Designing a minibinder against a bacterial thioesterase domain

Our target is a bacterial thioesterase domain-containing protein, and the sequence we use may be just one domain of it.

Target sequence: MDLRVYYEYTDFGGVVYHSNYLNFCERARSELFFQKGLSPHNNDEFFVVRSATIDWIKPAVFGDLLEVKTKLIEKKSASIVMYQEILRNDEVIFKATFKLAFLKNFKPAKIPLEIFEILE

The site is a stretch of β-strand from target F46 to W56, together with nearby residues such as L103. Against it we set a minibinder of 68 residues.

Starting binder: MHLIFERPRAKLEAYQDNKGFFVVKLEPIKEKGEGMTMKLEQWPLPSEEEAKAKFAEVLKELEEKLAN

Here is the predicted structure of the unmutated complex.
């Protein structure tokens, strides 16, 4: 998933706020569903980030063209681990490992097999 | 609802959105070179009262950790 950095993501000096890197990652995860005509949130079923290890390596700035790469690296009955990188000119500037729980009615629920096909 | 505790080396927030109530903690686990590695933990809660209780519980743990 590619995106352009616009001022809405930045401070007045054009530097991307740390929280927006997480939003870029969430968009990339959601795009895996949208690109197949599906939604990541259906009938009170959705993934929630339970924990993450996050590394802000270099700042992104206004006008940068970024690429978000997403990989499923672990799957369990009600949770997954996803590794995501953000690159600028093929250089990794941000990386994070997210542990996501699958919830139904705000309780852990078994992930349907077809969802793993979307994420792989 | 929006509760915030923020220090240079820790942030704890409780909030509500369209998916429910959440408590989120962010703290560093290493500082090397120009980068910073952070650990995020998030708790989804079914109610405002449970989110306030979780926020208070985690805040107490953070304050004890920072005091040592």
């Amino acid at each position: 998933m590619d995106l352009r950095v616009y001022y809405e993501y930045t401070d007045f000096g054009g530097v991307v706020y740390h929280s927006n890197y997480l939003n870029f990652c969430e968009r990339a995860r959601s795009e895996l569903f949208f690109q197949k005509g599906l939604s990541p949130h259906n009938n009170d079923e959705f993934f929630v980030v339970r924990s993450a290890t996050i590394d802000w390596i270099k700042p992104a700035v206004f006008g940068d063209l970024l690429e978000v790469k997403t990989k499923l690296i672990e799957k369990k009955s009600a949770s997954i681990v996803m590794y995501q990188e953000i690159l600028r000119n093929d250089e990794v500037i941000f990386k994070a490992t997210f542990k996501l729980a699958f919830l139904k009615n705000f309780k852990p629920a078994k992930i349907p097999l077809e969802i793993f096909e979307i994420l792989e | 609802m929006h509760l915030i505790f923020e220090r240079p080396r820790a942030k704890l927030e409780a909030y509500q959105d369209n998916k429910g109530f959440f408590v989120v903690k962010l703290e560093p686990i290493k500082e090397k070179g120009e980068g910073m590695t952070m650990k995020l933990e998030q708790w989804p809660l079914p109610s405002e009262e449970e989110a306030k209780a979780k926020f208070a519980e985690v805040l107490k743990e953070l304050e004890e950790k920072l005091a040592n």

The binder's fourth strand pairs with this stretch, with M38, L40 and Q42 making backbone hydrogen bonds to target I54, A52 and R50, respectively. Nobody has measured binding here; every structure and effect we discuss comes from a computational prediction. A script chooses the substitutions, and each mutant is built on and compared with the best design so far, which we call the template.

1. We begin with L40M, on the fourth strand, where leucine rests against target I54 and shares a backbone hydrogen bond with target A52. Introduced into the binder, L40M gives a predicted affinity that is conserved. Methionine keeps the backbone bond and lies against target V49 and A52, while binder P46 picks up target F106. We seem to have traded one set of nonpolar contacts for a comparable one, and the template stays as it is.

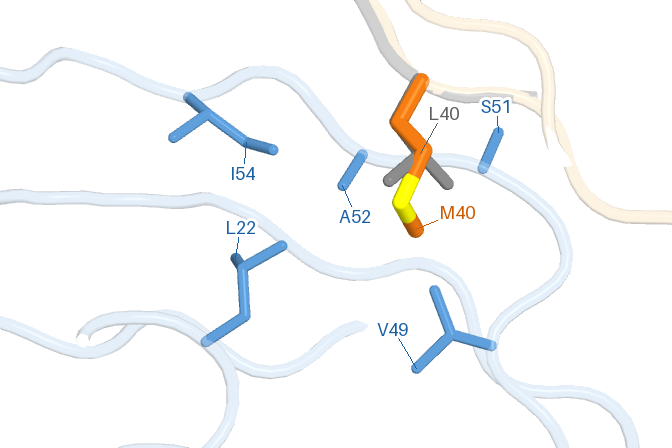
L40M beside target V49, A52 and I54, with the old side chain in gray, the new one in orange and target residues in blue. Each close-up shows one of several predicted models, with close polar atoms joined by dashes; the discussion ignores those that don't recur across predictions.

2. K19R changes a loop lysine that leans on target F46. This mutant's affinity is estimated to be higher than the template's. Arginine reaches both H41 and F46 of the target, and binder P46 again meets target F106. The charge is unchanged, so the likely advantage is the flat guanidinium group, which sits well against aromatic rings. We carry K19R forward.

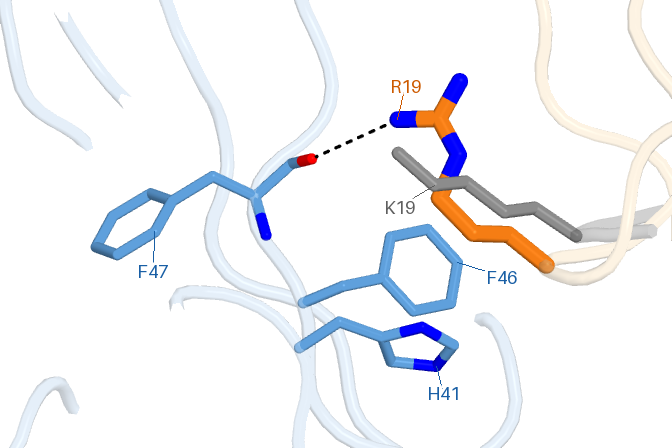
K19R with target H41, F46 and F47.

3. Now take F21R together with M38K. F21, on the third strand, only grazes target F106, while M38 pairs its backbone with target I54 and lays its side chain on target W56. For this pair, the model expects binding to fall sharply. It cannot place the binder reliably, so we have no new contacts to read. A charge in place of either nonpolar side chain could be responsible, and we keep neither.

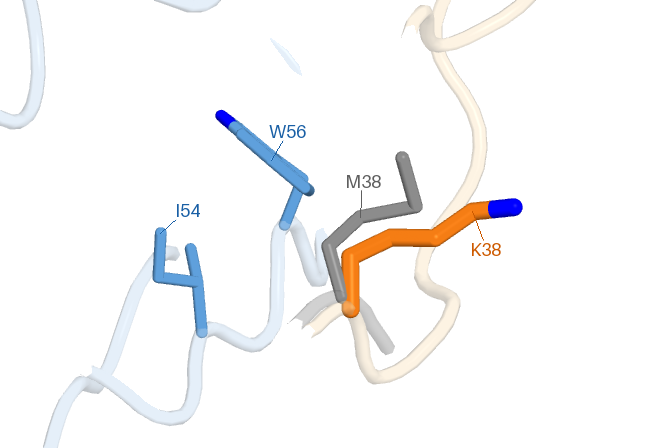
M38K with target I54 and W56.

4. K30G and K39R replace two lysines. K30, on the third strand, has no lasting contact with the target, and K39, on the fourth, just brushes target S51, A52 and T53. Together they give an improved predicted affinity. G30 remains out of contact, but R39 forms a hydrogen bond to target S51. Arginine's reach and several donors plausibly suit this patch of hydroxyl groups, although neither substitution is tested alone. Both enter the template.

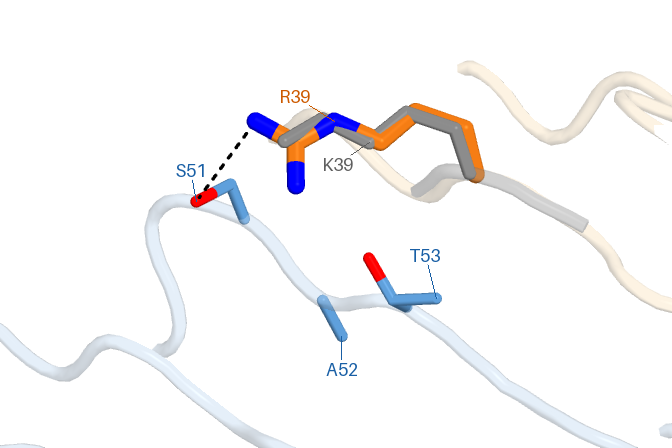
K39R with target S51, A52 and T53.

5. D17K comes paired with L45F. D17, on the second strand, makes no steady contact, and L45, on the fourth, skims target F106. The mutant's affinity is estimated to be close to the template's. K17 does not engage the target, F45 touches it as lightly as leucine does, and binder F22 loses its contact with target F46. The substitutions may each do little, or they may cancel out. The template is unchanged.

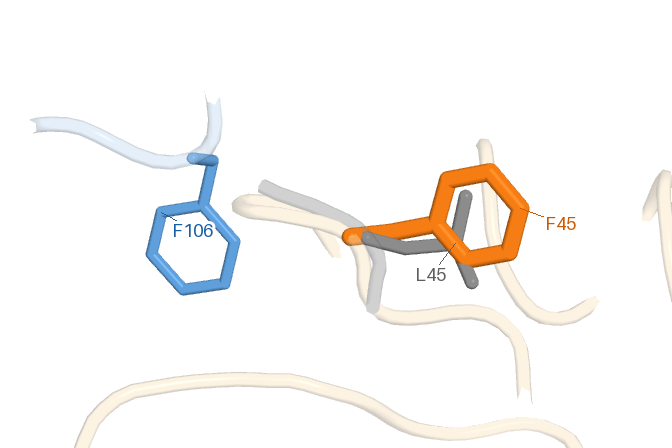
L45F with target F106.

6. Consider F22Y with K60A. F22, on the third strand, sits against target F46 and V48, whereas K60 is on the helix and has no stable target contact. Here the model expects binding to hold. Tyrosine keeps target V48 but lets go of target F46, and A60 adds no contact. An aromatic ring on that valine may be enough at this position. Neither substitution is adopted.

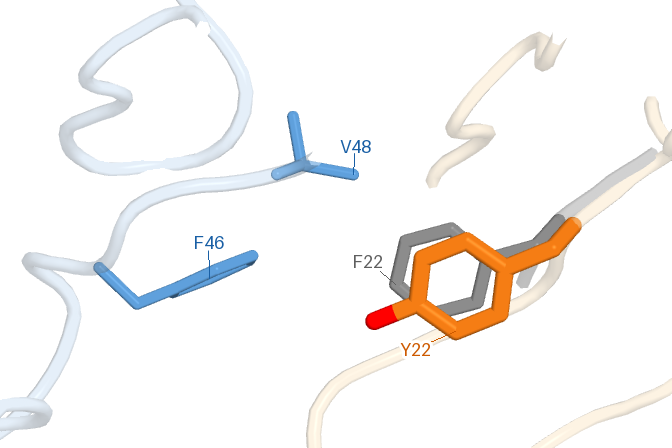
F22Y with target F46 and V48.

7. Q42L alters a fourth-strand glutamine whose side chain hydrogen-bonds to the backbone of target V49 and whose own backbone bonds to target R50. Introduced into the binder, it compromises the predicted affinity. Leucine keeps the bonds to target R50 and packs against target V48 and R50, but it cannot make the side-chain bond. Binder M36 gains target H18 and W56, while binder F22 and P46 lose target F46 and F106, respectively. Extra packing apparently does not repay the loss of a well-placed polar group, so we keep Q42.

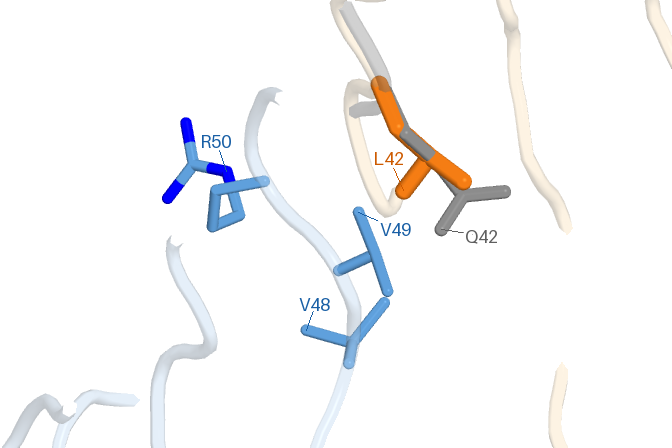
Q42L with target V48, V49 and R50.

8. L40M returns, on a template where leucine contacts target S51, A52 and I54. The estimated affinity is close to that of the template. Methionine covers target V49, A52 and I54 and preserves the backbone bond to the alanine. This nonpolar patch seems content with either side chain, and the template stands.

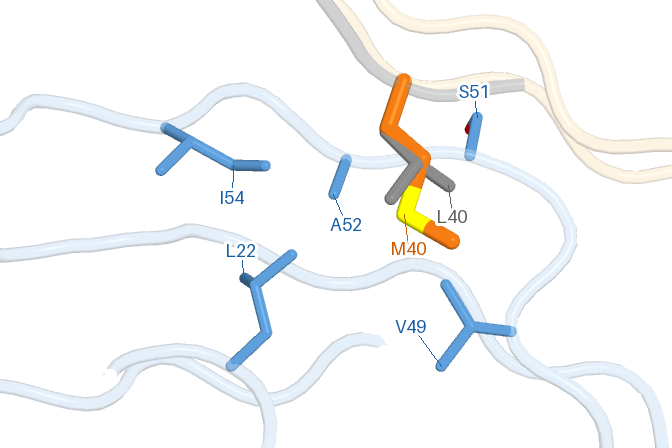
L40M with target L22, V49, S51, A52 and I54.

9. R19H and F22W change two residues that share target F46, with R19 also touching target H41, and F22 target V48. For this mutant, the model expects binding to drop steeply, and it finds no dependable arrangement of the complex. Histidine may be too short, or tryptophan too bulky, but we cannot separate the two effects. Both are discarded.

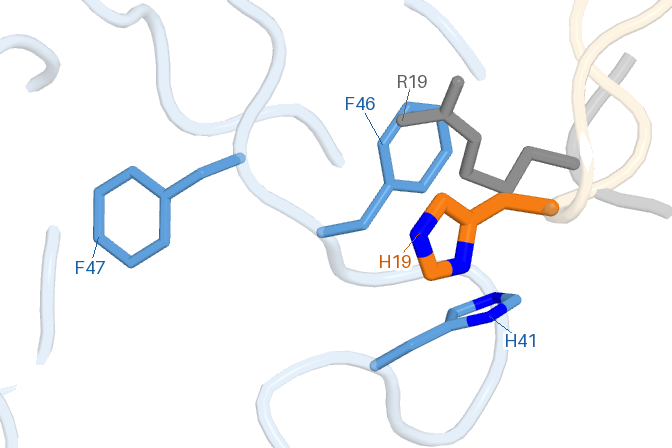
R19H, laid onto the earlier design's pose, with target H41, F46 and F47.

10. F22D and I29R both lie on the third strand, where F22 covers target F46 and V48 and I29 has a glancing contact with target T53. Together they give a severely compromised predicted affinity. R29 settles on target T53 and binder M36 on target W56, but D22 holds no steady contact, and binder Q42 loses its bond to target V49. A small, charged aspartate is a poor partner for a nonpolar patch, which makes it the likelier cause, though I29R may contribute. We keep the template.

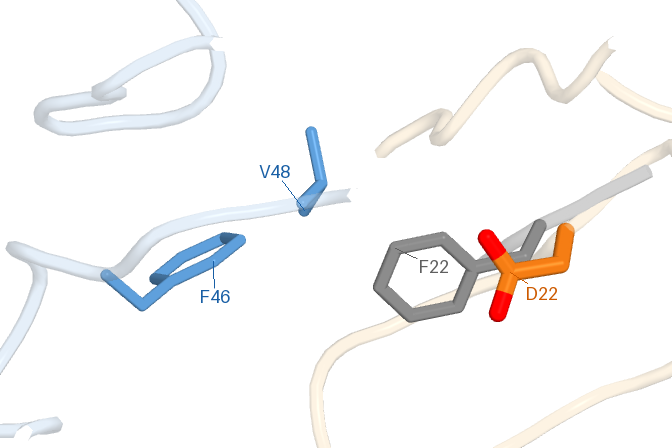
F22D with target F46 and V48.

11. P44V replaces a fourth-strand proline that nestles among target V48, R50, L103 and F106. This mutant's affinity is estimated to be far lower than the template's. Valine retains only target V48 and F106, and the change spreads: binder R19 and F22 both leave target F46, and F22 also leaves target V48. New contacts from binder F21 and M36 do not compensate. Proline's compact ring and restricted backbone probably both fit this spot and position the surrounding residues. P44 stays.

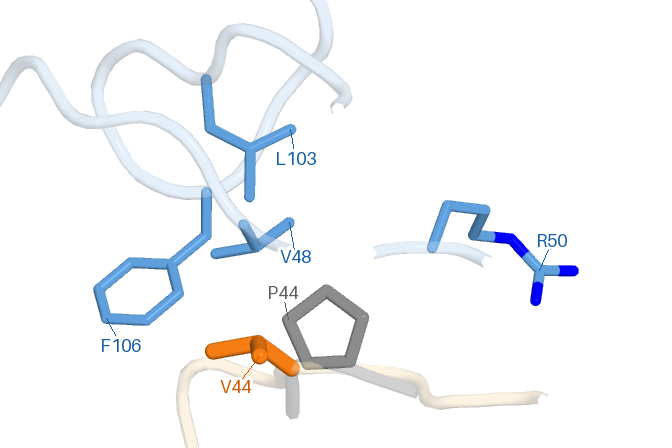
P44V with target V48, R50, L103 and F106.

12. Next, R19P joins Q42L. The arginine lies against target H41 and F46, and the glutamine bonds to target V49 and R50. The model expects binding to fall a long way. P19 touches target F46 and F106, and L42 holds target R50 without the bond to V49. Binder P44 and P46 both lose target F106, and binder F22 loses target F46. The drop exceeds that for Q42L alone, suggesting that proline adds a cost, perhaps by constraining the loop. Neither is kept.

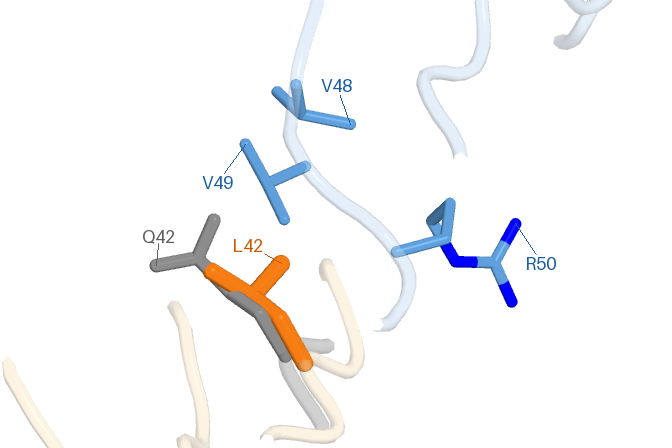
Q42L with target V48, V49 and R50.

13. Now L40M is combined with L45F. L40 contacts target S51, A52 and I54, and L45 lightly touches target F106. Introduced together, they give an improved predicted affinity. M40 lies on target V49, A52 and I54, while F45 still only grazes target F106, so the contacts do not explain the gain. Since L40M alone is neutral on this same template, F45 appears to help, at least alongside methionine. Both go into the template.

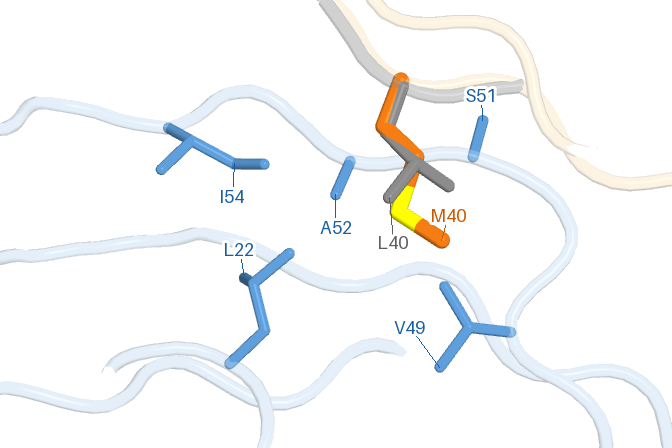
L40M with target V49, S51, A52 and I54.

14. Here is D17K by itself, at a second-strand position with no steady target contact. Its affinity is estimated to be lower than the template's. Lysine makes no contact either, yet binder R19 and F22 lose target F46, and R19 gives up a hydrogen bond that it makes in the template to the backbone of target F47. Reversing the charge may unsettle the nearby loop, a cost that L45F could have masked in mutant 5. We retain D17.

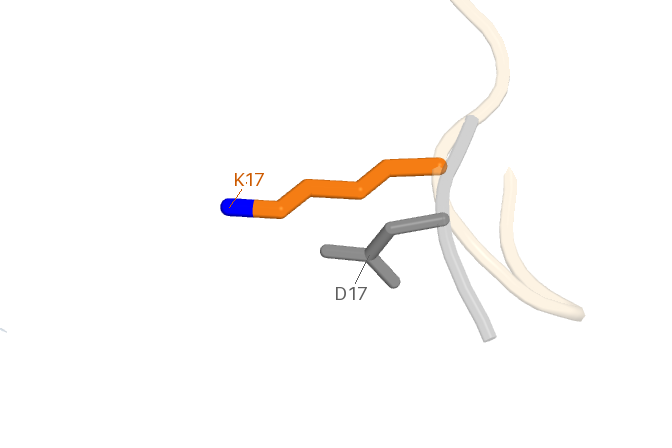
D17K, with no target residue close enough to be drawn.

15. T37S and F45Y both sit on the fourth strand. T37 hydrogen-bonds to target D55 and packs against it, and F45 brushes target F106. For this pair, the model expects binding to hold. Serine keeps the hydrogen bond without the packing, and tyrosine makes the same faint contact as phenylalanine. Neither the lost methyl nor the added hydroxyl seems to matter much, and the template is unchanged.

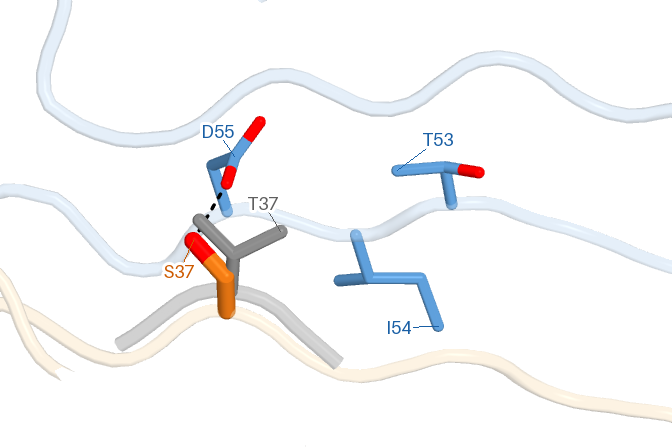
T37S with target T53, I54 and D55.

16. T37K replaces that same threonine, with its hydrogen bond and packing at target D55. The substitution gives a conserved predicted affinity. Lysine lies against the aspartate but makes no hydrogen bond to it. That bond may be dispensable, or attraction between opposite charges may make up for it. We stay with T37.

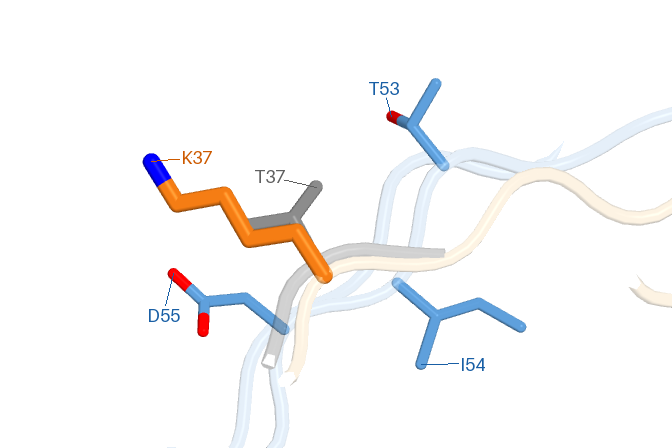
T37K with target T53, I54 and D55.

17. L26R changes a third-strand leucine that, in this template, only skims target I54 and W56. The mutant's affinity is estimated to be about that of the template. Arginine finds no lasting contact, binder R19 loses its bond to target F47, and binder F22 loses target F46. Position 26 appears peripheral. Similar losses accompany a predicted decline in mutant 14, so contacts alone are an imperfect guide. L26 is retained.

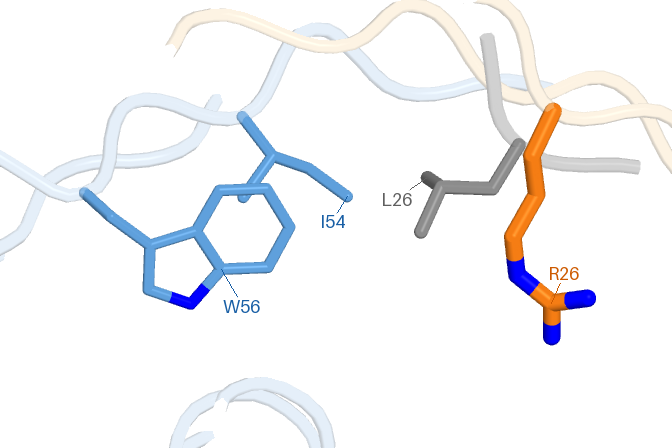
L26R with target I54 and W56.

18. Take R19M with Q42E. R19 rests on target H41 and F46 and bonds to the backbone of target F47, while Q42 bonds to target V49 and R50. The model expects binding to fall sharply. Methionine keeps the packing but not the hydrogen bond. E42 retains the bond to target V49 and the backbone pairing, but loses its other bond to target R50, and binder P44 also leaves that arginine. Lost polar contacts and a more negative charge may both count, though we cannot apportion the effect. Both substitutions are dropped.

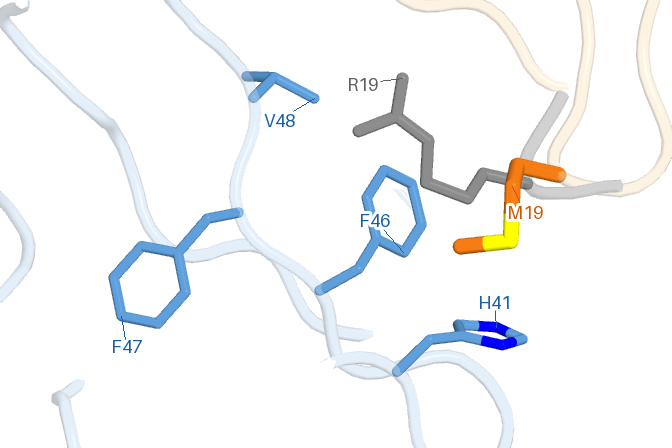
R19M with target H41, F46, F47 and V48.

19. R39E comes with Q42L. R39 now hydrogen-bonds to target S51 and T53, and Q42 to target V49 and R50. Introduced together, they compromise the predicted affinity. E39 merely grazes target A52 and T53. L42 packs against target V48 and R50 without the bond to V49, and binder P44 loses target V48. Because Q42L is unfavorable on its own, we cannot say what glutamate costs. The template stays.

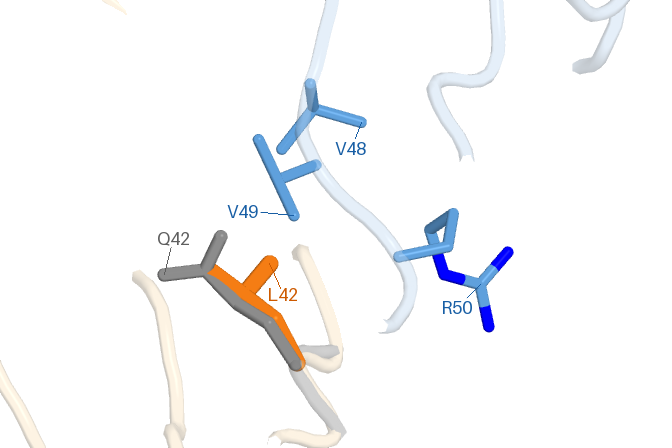
Q42L with target V48, V49 and R50.

The best design overall is therefore mutant 13, which carries K19R, K30G, K39R, L40M and L45F. It is predicted to bind far better than the starting binder, and its interface is modelled with confidence.

Final binder: MHLIFERPRAKLEAYQDNRGFFVVKLEPIGEKGEGMTMRMEQWPFPSEEEAKAKFAEVLKELEEKLAN

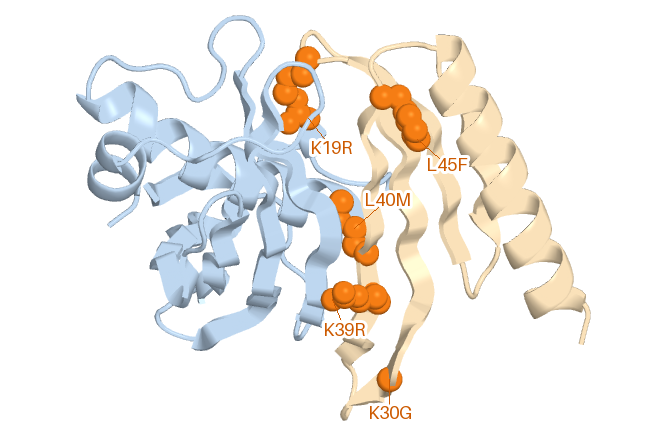
The final complex, with the target in pale blue, the binder in pale orange and the side chains that differ from the start as orange spheres.

So what does this target want? The predictions favor a binder strand that pairs with the target's own, here through the backbones of M36, M38, M40 and Q42 against target W56, I54, A52 and R50. Along that strand they favor glutamine at 42, to bond with the backbone of target V49, and proline at 44, to fit among target V48, R50, L103 and F106. Position 40 takes leucine or methionine. Methionine at 38 against target W56, arginine at 39 against target S51 and T53, and an aromatic ring at 45 also look favorable, though that evidence comes from paired substitutions.

Beside the strand, the predictions favor arginine at binder position 19, against target H41 and F46, and phenylalanine or tyrosine at 22, over target V48. Binder positions 26 and 37 tolerate the changes tried. The model argues against leucine at 42, valine at 44 and, less directly, charged residues at 21, 22 or 38. It also disfavors lysine in place of binder D17, which reminds us that a residue can matter without touching the target.